The target is a RelE/StbE family addiction module toxin from Enterococcus: MLNYRTTKRFDKDVKKLIKQGKPLEKLQTAMDLLINEEELGQEYKLHPLEPKNQIPKRWDMHIGGQSSDWVVIFYYEFEKNTIIFERTGSHSELFK

The starting binder is a nanobody (VHH): QVQLVESGGGLVQPGGSLRLSCAASGFRFMLYAMNWVRQPPGKGLEWVSDISLDGSDTTYVDSVEGRFTIIRDNDKKMVYLQMTSLKTEDTAVYYCAKDPGGKGLEGLDHEGQGTQVTVSS

Computed backbone of the complex, before any changes:
Amino acid sequence: MLNYRTTKRFDKDVKKLIKQGKPLEKLQTAMDLLINEEELGQEYKLHPLEPKNQIPKRWDMHIGGQSSDWVVIFYYEFEKNTIIFERTGSHSELFK
Amino acid sequence: QVQLVESGGGLVQPGGSLRLSCAASGFRFMLYAMNWVRQPPGKGLEWVSDISLDGSDTTYVDSVEGRFTIIRDNDKKMVYLQMTSLKTEDTAVYYCAKDPGGKGLEGLDHEGQGTQVTVSS
Repeated sequence: MLNYRTTKRFDKDVKKLIKQGKPLEKLQTAMDLLINEEELGQEYKLHPLEPKNQIPKRWDMHIGGQSSDWVVIFYYEFEKNTIIFERTGSHSELFK
Repeated sequence: QVQLVESGGGLVQPGGSLRLSCAASGFRFMLYAMNWVRQPPGKGLEWVSDISLDGSDTTYVDSVEGRFTIIRDNDKKMVYLQMTSLKTEDTAVYYCAKDPGGKGLEGLDHEGQGTQVTVSS
């Protein structure tokens, strides 16, 4: 079980999702799986974010289901046993 | 159903301390910034403090900075306000509120009855 942090940018992203009426249970479920180090199903399409040499290494997790591009971007600080949630929202908006 | 239940208020002398509690239910608590607001006698609501989703970022109105501390416990779905060096101008009904994306007092949802803090000699 990891400690967790959220960045100020993540907090703003969540406020936007609330205003958009997004199903927050999907976001909380994804965060809980990561915090508790539970096995992720392949539907989450977990993969390293480009560029892969960035420090710290970023991860991209798809949480919105088959027809959605909703993602969570996060990284680890392993020395503190901590996951840091950096961004969430539409993949096309986050990477344009 | 969103519920916010405040407690811990009371009568205290100037210079005293109190710890307010807020029990939250009916919403995804870890995904909301939380706030304390207060209503002094005969006045409107004034914002007191807020705390970020993970509890790491806190801000305060100038008049309470250095005296009040906001804390959250996401596992227990609780918000606290630790008040020290209380002054008569801190006399108010205190409410906790969730922030669904507003700023200041705009967009704040407060659902509870509040808890009365009275600072009097």

The site is mostly helical, with a short strand (Y4 to T6) and a loop residue (T7) alongside. Here the target offers nonpolar side chains, including F10, V14, I18, L24, L27 and M31, among charged ones such as R5, K8, D11, K15 and K19. The starting binder meets the nonpolar surface with M30, L31, Y32 and L53, and makes further contacts through R28, D54, D57, N74, D99 and G101. Numbering is sequential along each chain and follows no antibody scheme.

Every structure and outcome here is a computer model's view of the interface, and none is a laboratory measurement. Each variant edits the best binder so far, the incumbent, and is compared with it.

How does S56F compare with the starting design?

Prediction: It ranks better and becomes the incumbent. Serine only grazes the target's R5, whereas phenylalanine packs against it. The added surface probably accounts for the gain, which comes even though binder D57 loses its salt bridge to target K8.

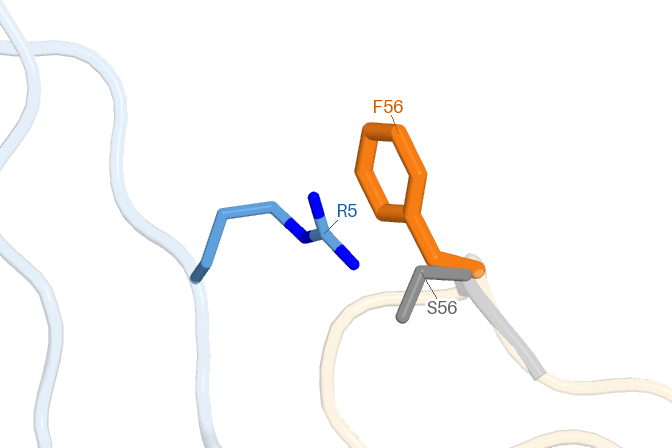
S56F is shown beside target R5, with the old side chain in gray, the new one in orange and the target in blue. Dashes in these pictures mark polar contacts in a single prediction; some don't hold up in repeat predictions, and the text doesn't count them.

What happens with D54Y?

Prediction: The variant ranks far worse, so D54 stays. In the incumbent, this aspartate lies against target R5 and T6, forming a salt bridge with R5 and a hydrogen bond to the T6 backbone. With tyrosine, the binder cannot be placed reliably. A bulky, neutral ring seems a poor substitute for a small acid beside this strand.

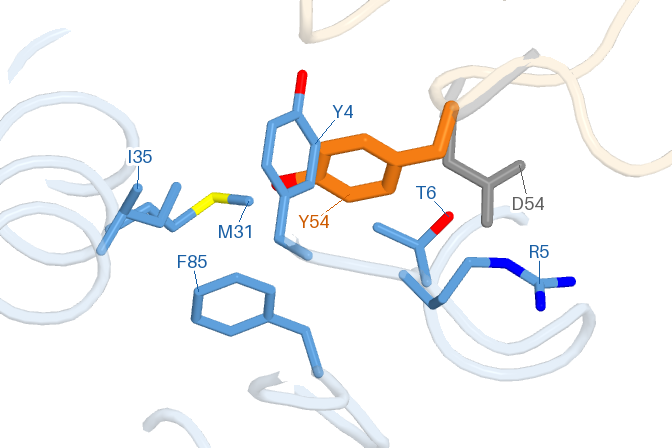
D54Y is overlaid on the earlier pose, near target Y4, R5, T6, M31, I35 and F85.

How does the calculation treat M30L?

Prediction: The edit is disfavored and set aside. Methionine rests on target Y4 and Q28, while leucine keeps Y4 but trades Q28 for M31. Both side chains are nonpolar, so shape is the likely difference, with flexible methionine fitting better than branched leucine.

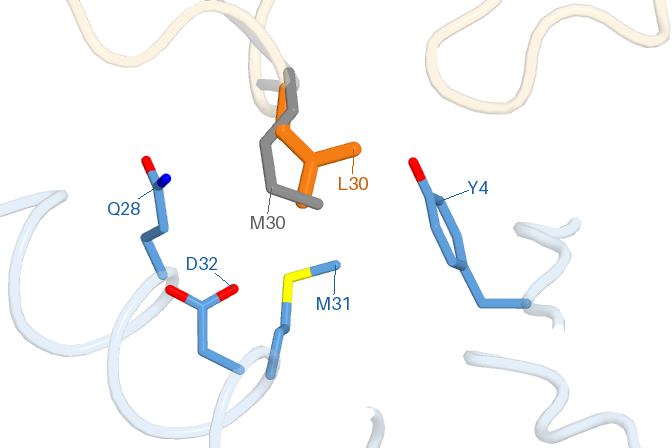
M30L appears with target Y4, Q28, M31 and D32.

Where does Y32R rank?

Prediction: It ranks worse, and Y32 is kept. Tyrosine spans the target's I18 and L24, but arginine contacts only I18. A broad ring plausibly covers this nonpolar patch better than a slender chain with a charged tip.

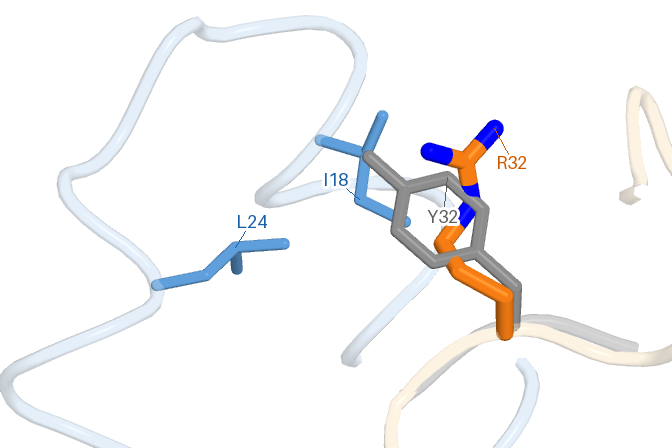
Y32R is shown with target I18 and L24.

What is the effect of D54Q?

Prediction: The calculation strongly disfavors it, and the incumbent stands. Aspartate's contacts with target R5 and T6 give way to a complex too uncertain to interpret. Glutamine can form hydrogen bonds but is longer and uncharged, which suggests that polarity alone is not enough here.

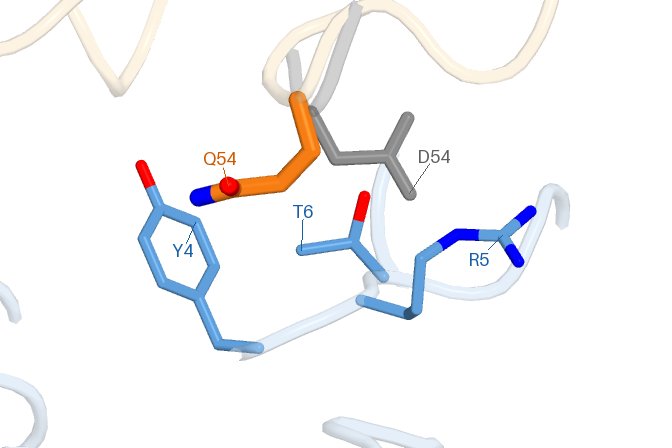
D54Q is laid onto the earlier pose beside target Y4, R5 and T6.

How does G101A fare?

Prediction: It ranks about the same and is not adopted. In the incumbent, glycine just brushes target K15, whereas alanine packs against target K19. That small new contact apparently adds little.

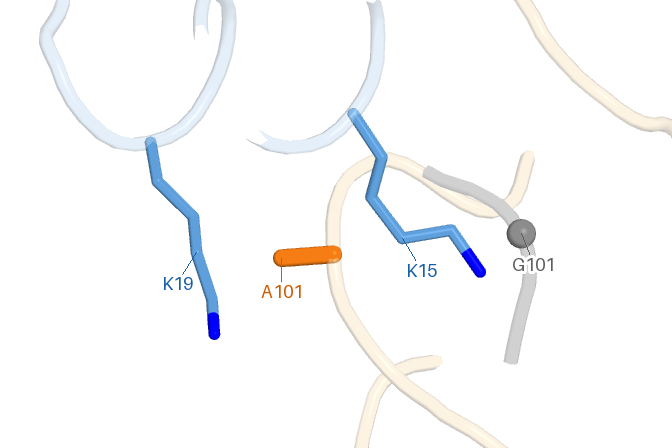
G101A is shown near target K15 and K19, with the old binder laid onto the new pose.

What does R28K do to the ranking?

Prediction: The ranking is essentially unchanged, and R28 remains. Lysine lies against target E25 and Q28 just as arginine does, so either long, positively charged side chain seems to serve.

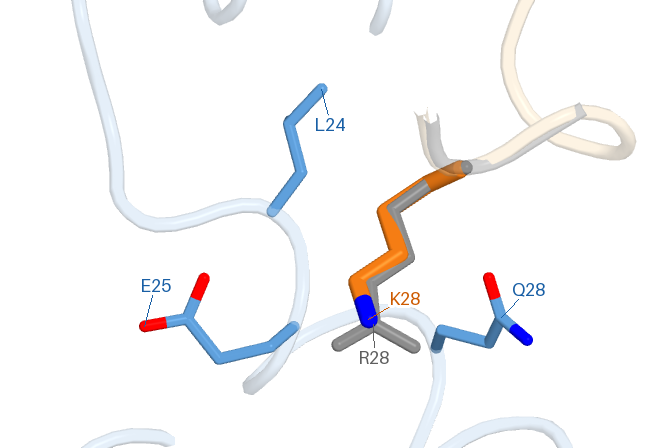
R28K appears alongside target L24, E25 and Q28.

How does G102L compare with the incumbent?

Prediction: The two rank about level, and glycine is retained. G102 has no consistent contact with the target, and leucine only skims target K19. Nonpolar bulk probably offers little where so little of it meets the target.

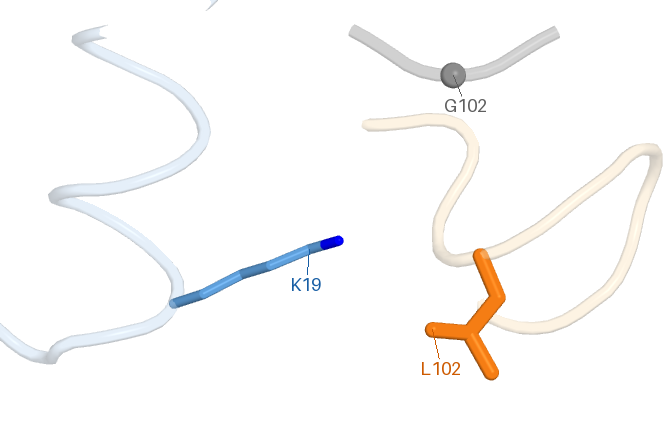
G102L is shown beside target K19, with the old binder superimposed on the new pose.

What follows from P100S?

Prediction: The calculation favors this variant, which becomes the incumbent. Proline makes only glancing contact with target I18, and serine only glancing contact with I18 and K19, so the contacts do not explain the gain. One possibility is that the binder's loop settles more easily without proline's backbone constraint.

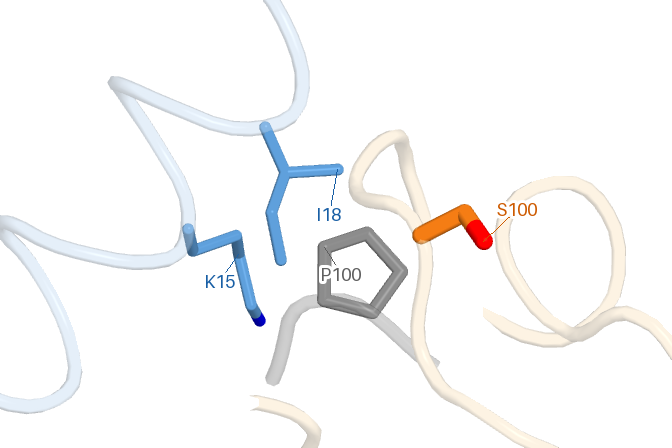
P100S appears with target K15 and I18.

How is L53K judged?

Prediction: It is strongly disfavored, and L53 stays. Leucine nestles against target F10, D11 and V14, and its backbone forms a hydrogen bond with D11. The lysine variant yields no dependable arrangement of the complex. Although lysine could in principle pair with D11, putting a charge against F10 and V14 is likely to be costly.

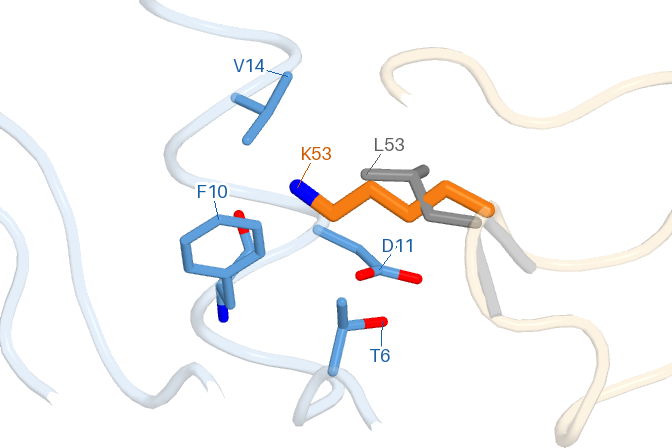
L53K is overlaid on the earlier pose among target T6, F10, D11 and V14.

What happens with Y32S?

Prediction: It ranks far worse and is dropped. Tyrosine's packing against target I18 and L24 disappears, and serine finds no lasting contact. Elsewhere, binder M30 loses target Q28, while the backbone of binder G102 gains a hydrogen bond to target K15. Since arginine keeps part of the packing and suffers less, coverage of the nonpolar patch seems to be what matters at position 32.

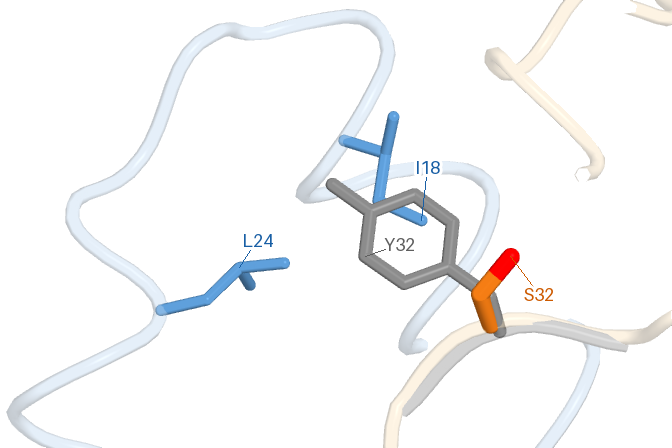
Y32S is shown beside target I18 and L24.

Where does D57R rank?

Prediction: It ranks better and takes over as the incumbent. By this stage, aspartate hardly reaches target K8. Arginine packs against K8, forms hydrogen bonds to the backbone of target T6 and T7, and makes a salt bridge with target D11. Its length and positively charged, hydrogen-donating tip appear to engage partners that aspartate cannot.

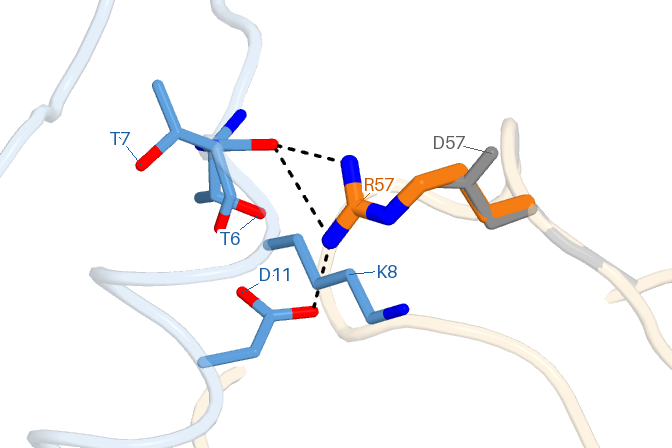
D57R appears with target T6, T7, K8 and D11.

How does the calculation treat F56E?

Prediction: It shows no clear preference, so F56 is carried forward. Glutamate packs against target R5 as phenylalanine does, and its opposite charge to R5 brings no evident advantage. Taken with the earlier serine, this suggests that reaching R5 matters more than having an aromatic ring.

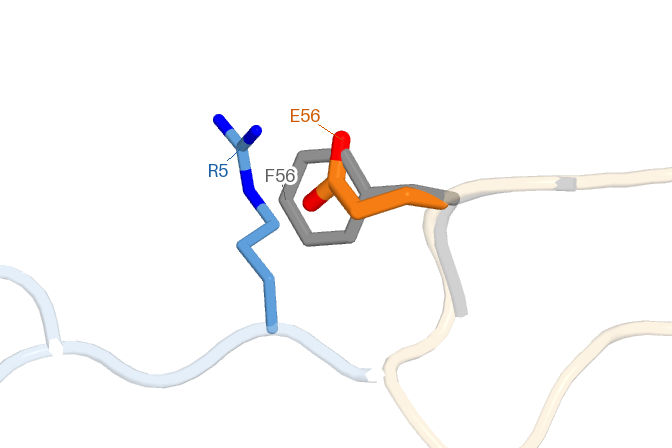
F56E is shown next to target R5.

What is the effect of D99Y?

Prediction: The variant ranks far worse, leaving D99 in place. Aspartate sits against target K15 and forms a salt bridge with it, whereas the tyrosine variant has no trustworthy placement on the target. The lost charge pair, the added bulk or both may be responsible.

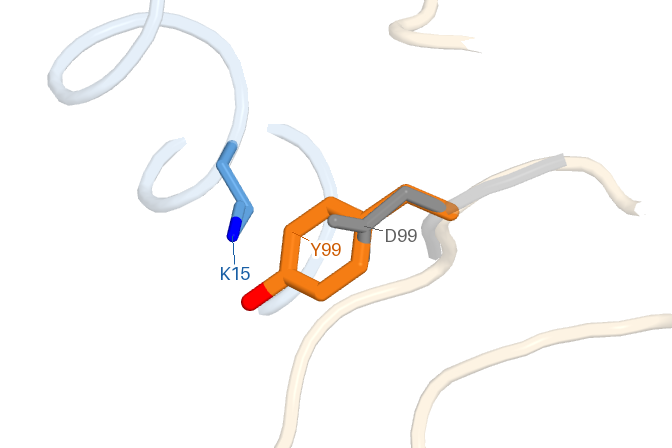
D99Y is laid onto the earlier pose beside target K15.

How does R57Y fare?

Prediction: The calculation strongly disfavors it, and R57 is kept. Tyrosine still lies against target K8 but lacks arginine's hydrogen bonds to the T6 and T7 backbone and its salt bridge to D11. Binder D54 also stops packing against target T6. Arginine's value therefore seems to come from its polar interactions more than its size.

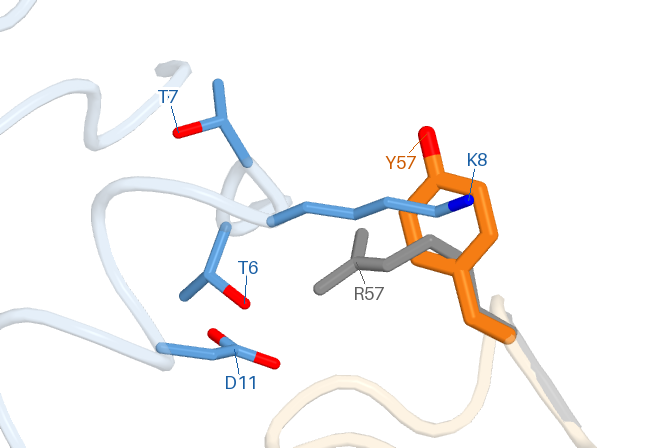
R57Y is shown among target T6, T7, K8 and D11.

What does S52W do to the ranking?

Prediction: The design ranks far worse, so serine stays. S52 only lightly touches target D11, while tryptophan packs against D11 and K12. Binder R57 gains a hydrogen bond to target T6, but binder D54 loses its packing there. The large ring may disturb its neighbors' fit, and it may be ill suited to such charged surroundings.

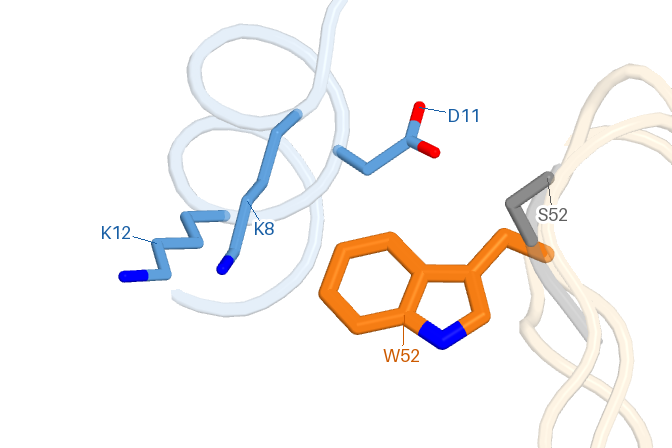
S52W appears with target K8, D11 and K12.

How does D54Y compare now that the incumbent carries S100 and R57?

Prediction: It again ranks far worse and is discarded. Aspartate now rests against target Y4, R5 and T6 and keeps its hydrogen bond to the T6 backbone, while tyrosine leaves the binder's position uncertain. D54 has no salt bridge to R5 in this incumbent, so its compact fit and hydrogen bond probably matter in their own right.

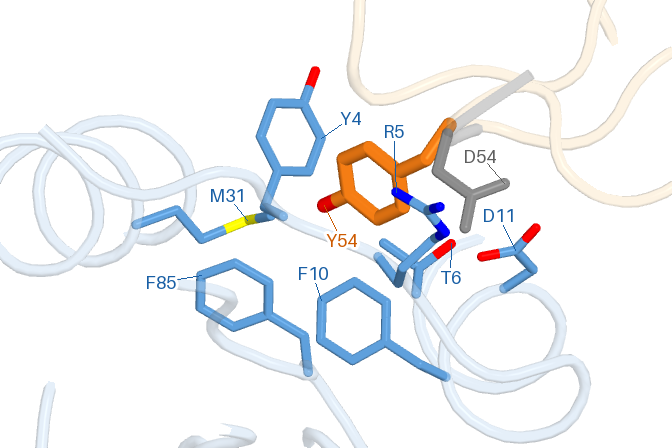
D54Y is overlaid on the earlier pose, with target residues including Y4, R5, T6, F10 and D11.

What happens when L53K is made in this incumbent?

Prediction: As before, it is strongly disfavored, and leucine remains. L53 still packs against target F10, D11 and V14, with its backbone bonded to D11, and no reliable complex emerges with lysine. The intervening edits do not appear to relax the preference for a nonpolar side chain here.

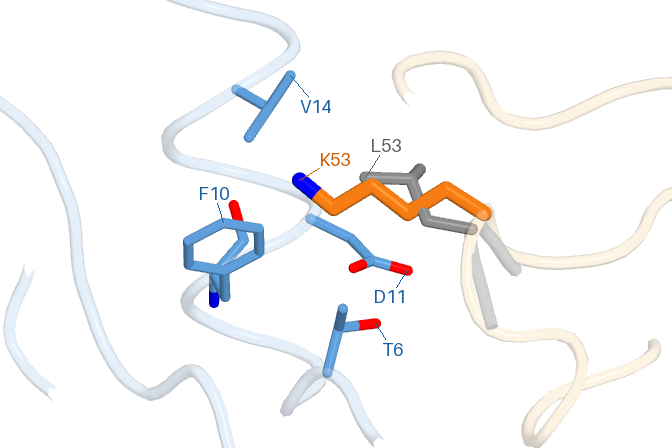
L53K is laid onto the earlier pose near target T6, F10, D11 and V14.

How is S100N judged?

Prediction: It roughly ties with the incumbent, which keeps S100. Asparagine, like serine, only grazes target I18 and K19. This fits the idea that the earlier gain comes from replacing proline more than from any particular contact.

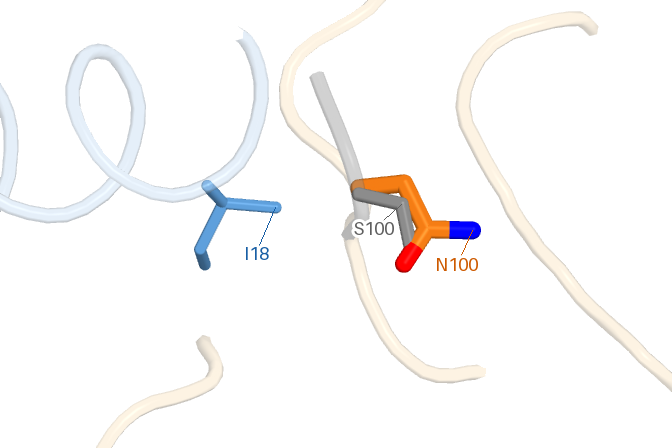
S100N is shown beside target I18.

The best design overall carries S56F/D57R/P100S. It ranks far better than the start, and its interface is predicted with confidence.

Its sequence is: QVQLVESGGGLVQPGGSLRLSCAASGFRFMLYAMNWVRQPPGKGLEWVSDISLDGFRTTYVDSVEGRFTIIRDNDKKMVYLQMTSLKTEDTAVYYCAKDSGGKGLEGLDHEGQGTQVTVSS

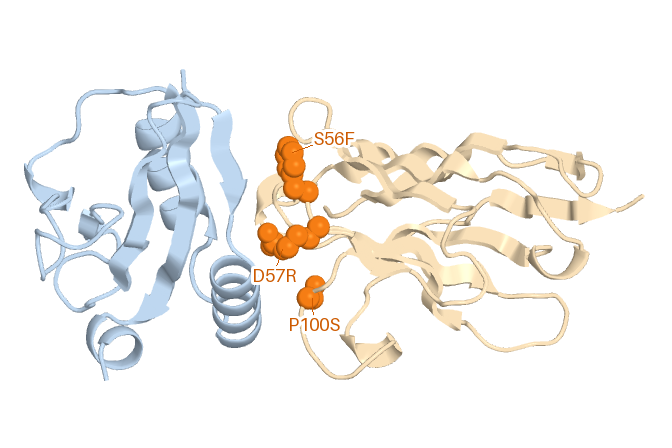
The whole final complex is shown with the target in pale blue, the binder in pale orange and the side chains that differ from the start as orange spheres.

Against this target, the predictions favor a binder that covers the nonpolar helical surface and sets well-matched polar groups around it. Binder L53 supplies a nonpolar side chain at target F10 and V14, and binder Y32 a broad ring across target I18 and L24. Binder M30, against target Y4 and Q28, is preferred to leucine. Binder L31 packs against target L24, L27, Q28 and M31, and binder N74 forms a hydrogen bond with target Y4, though no variant tests either position.

Among the charged positions, the calculation favors a compact aspartate at binder 54 against the target's strand, an arginine at 57 reaching target D11 and the T6 and T7 backbone, and an aspartate at 99 paired with target K15. There is more latitude at binder 56, where either phenylalanine or glutamate reaches target R5, and at 100, where serine or asparagine can replace proline. Binder positions 28, 101 and 102 are indifferent to the edits tried.

The predictions argue against giving the binder a lysine at 53, a longer neutral side chain at 54, a tyrosine in place of the charge at 57 or 99, a bulky ring at 52, or a side chain at 32 that leaves the target's nonpolar patch uncovered.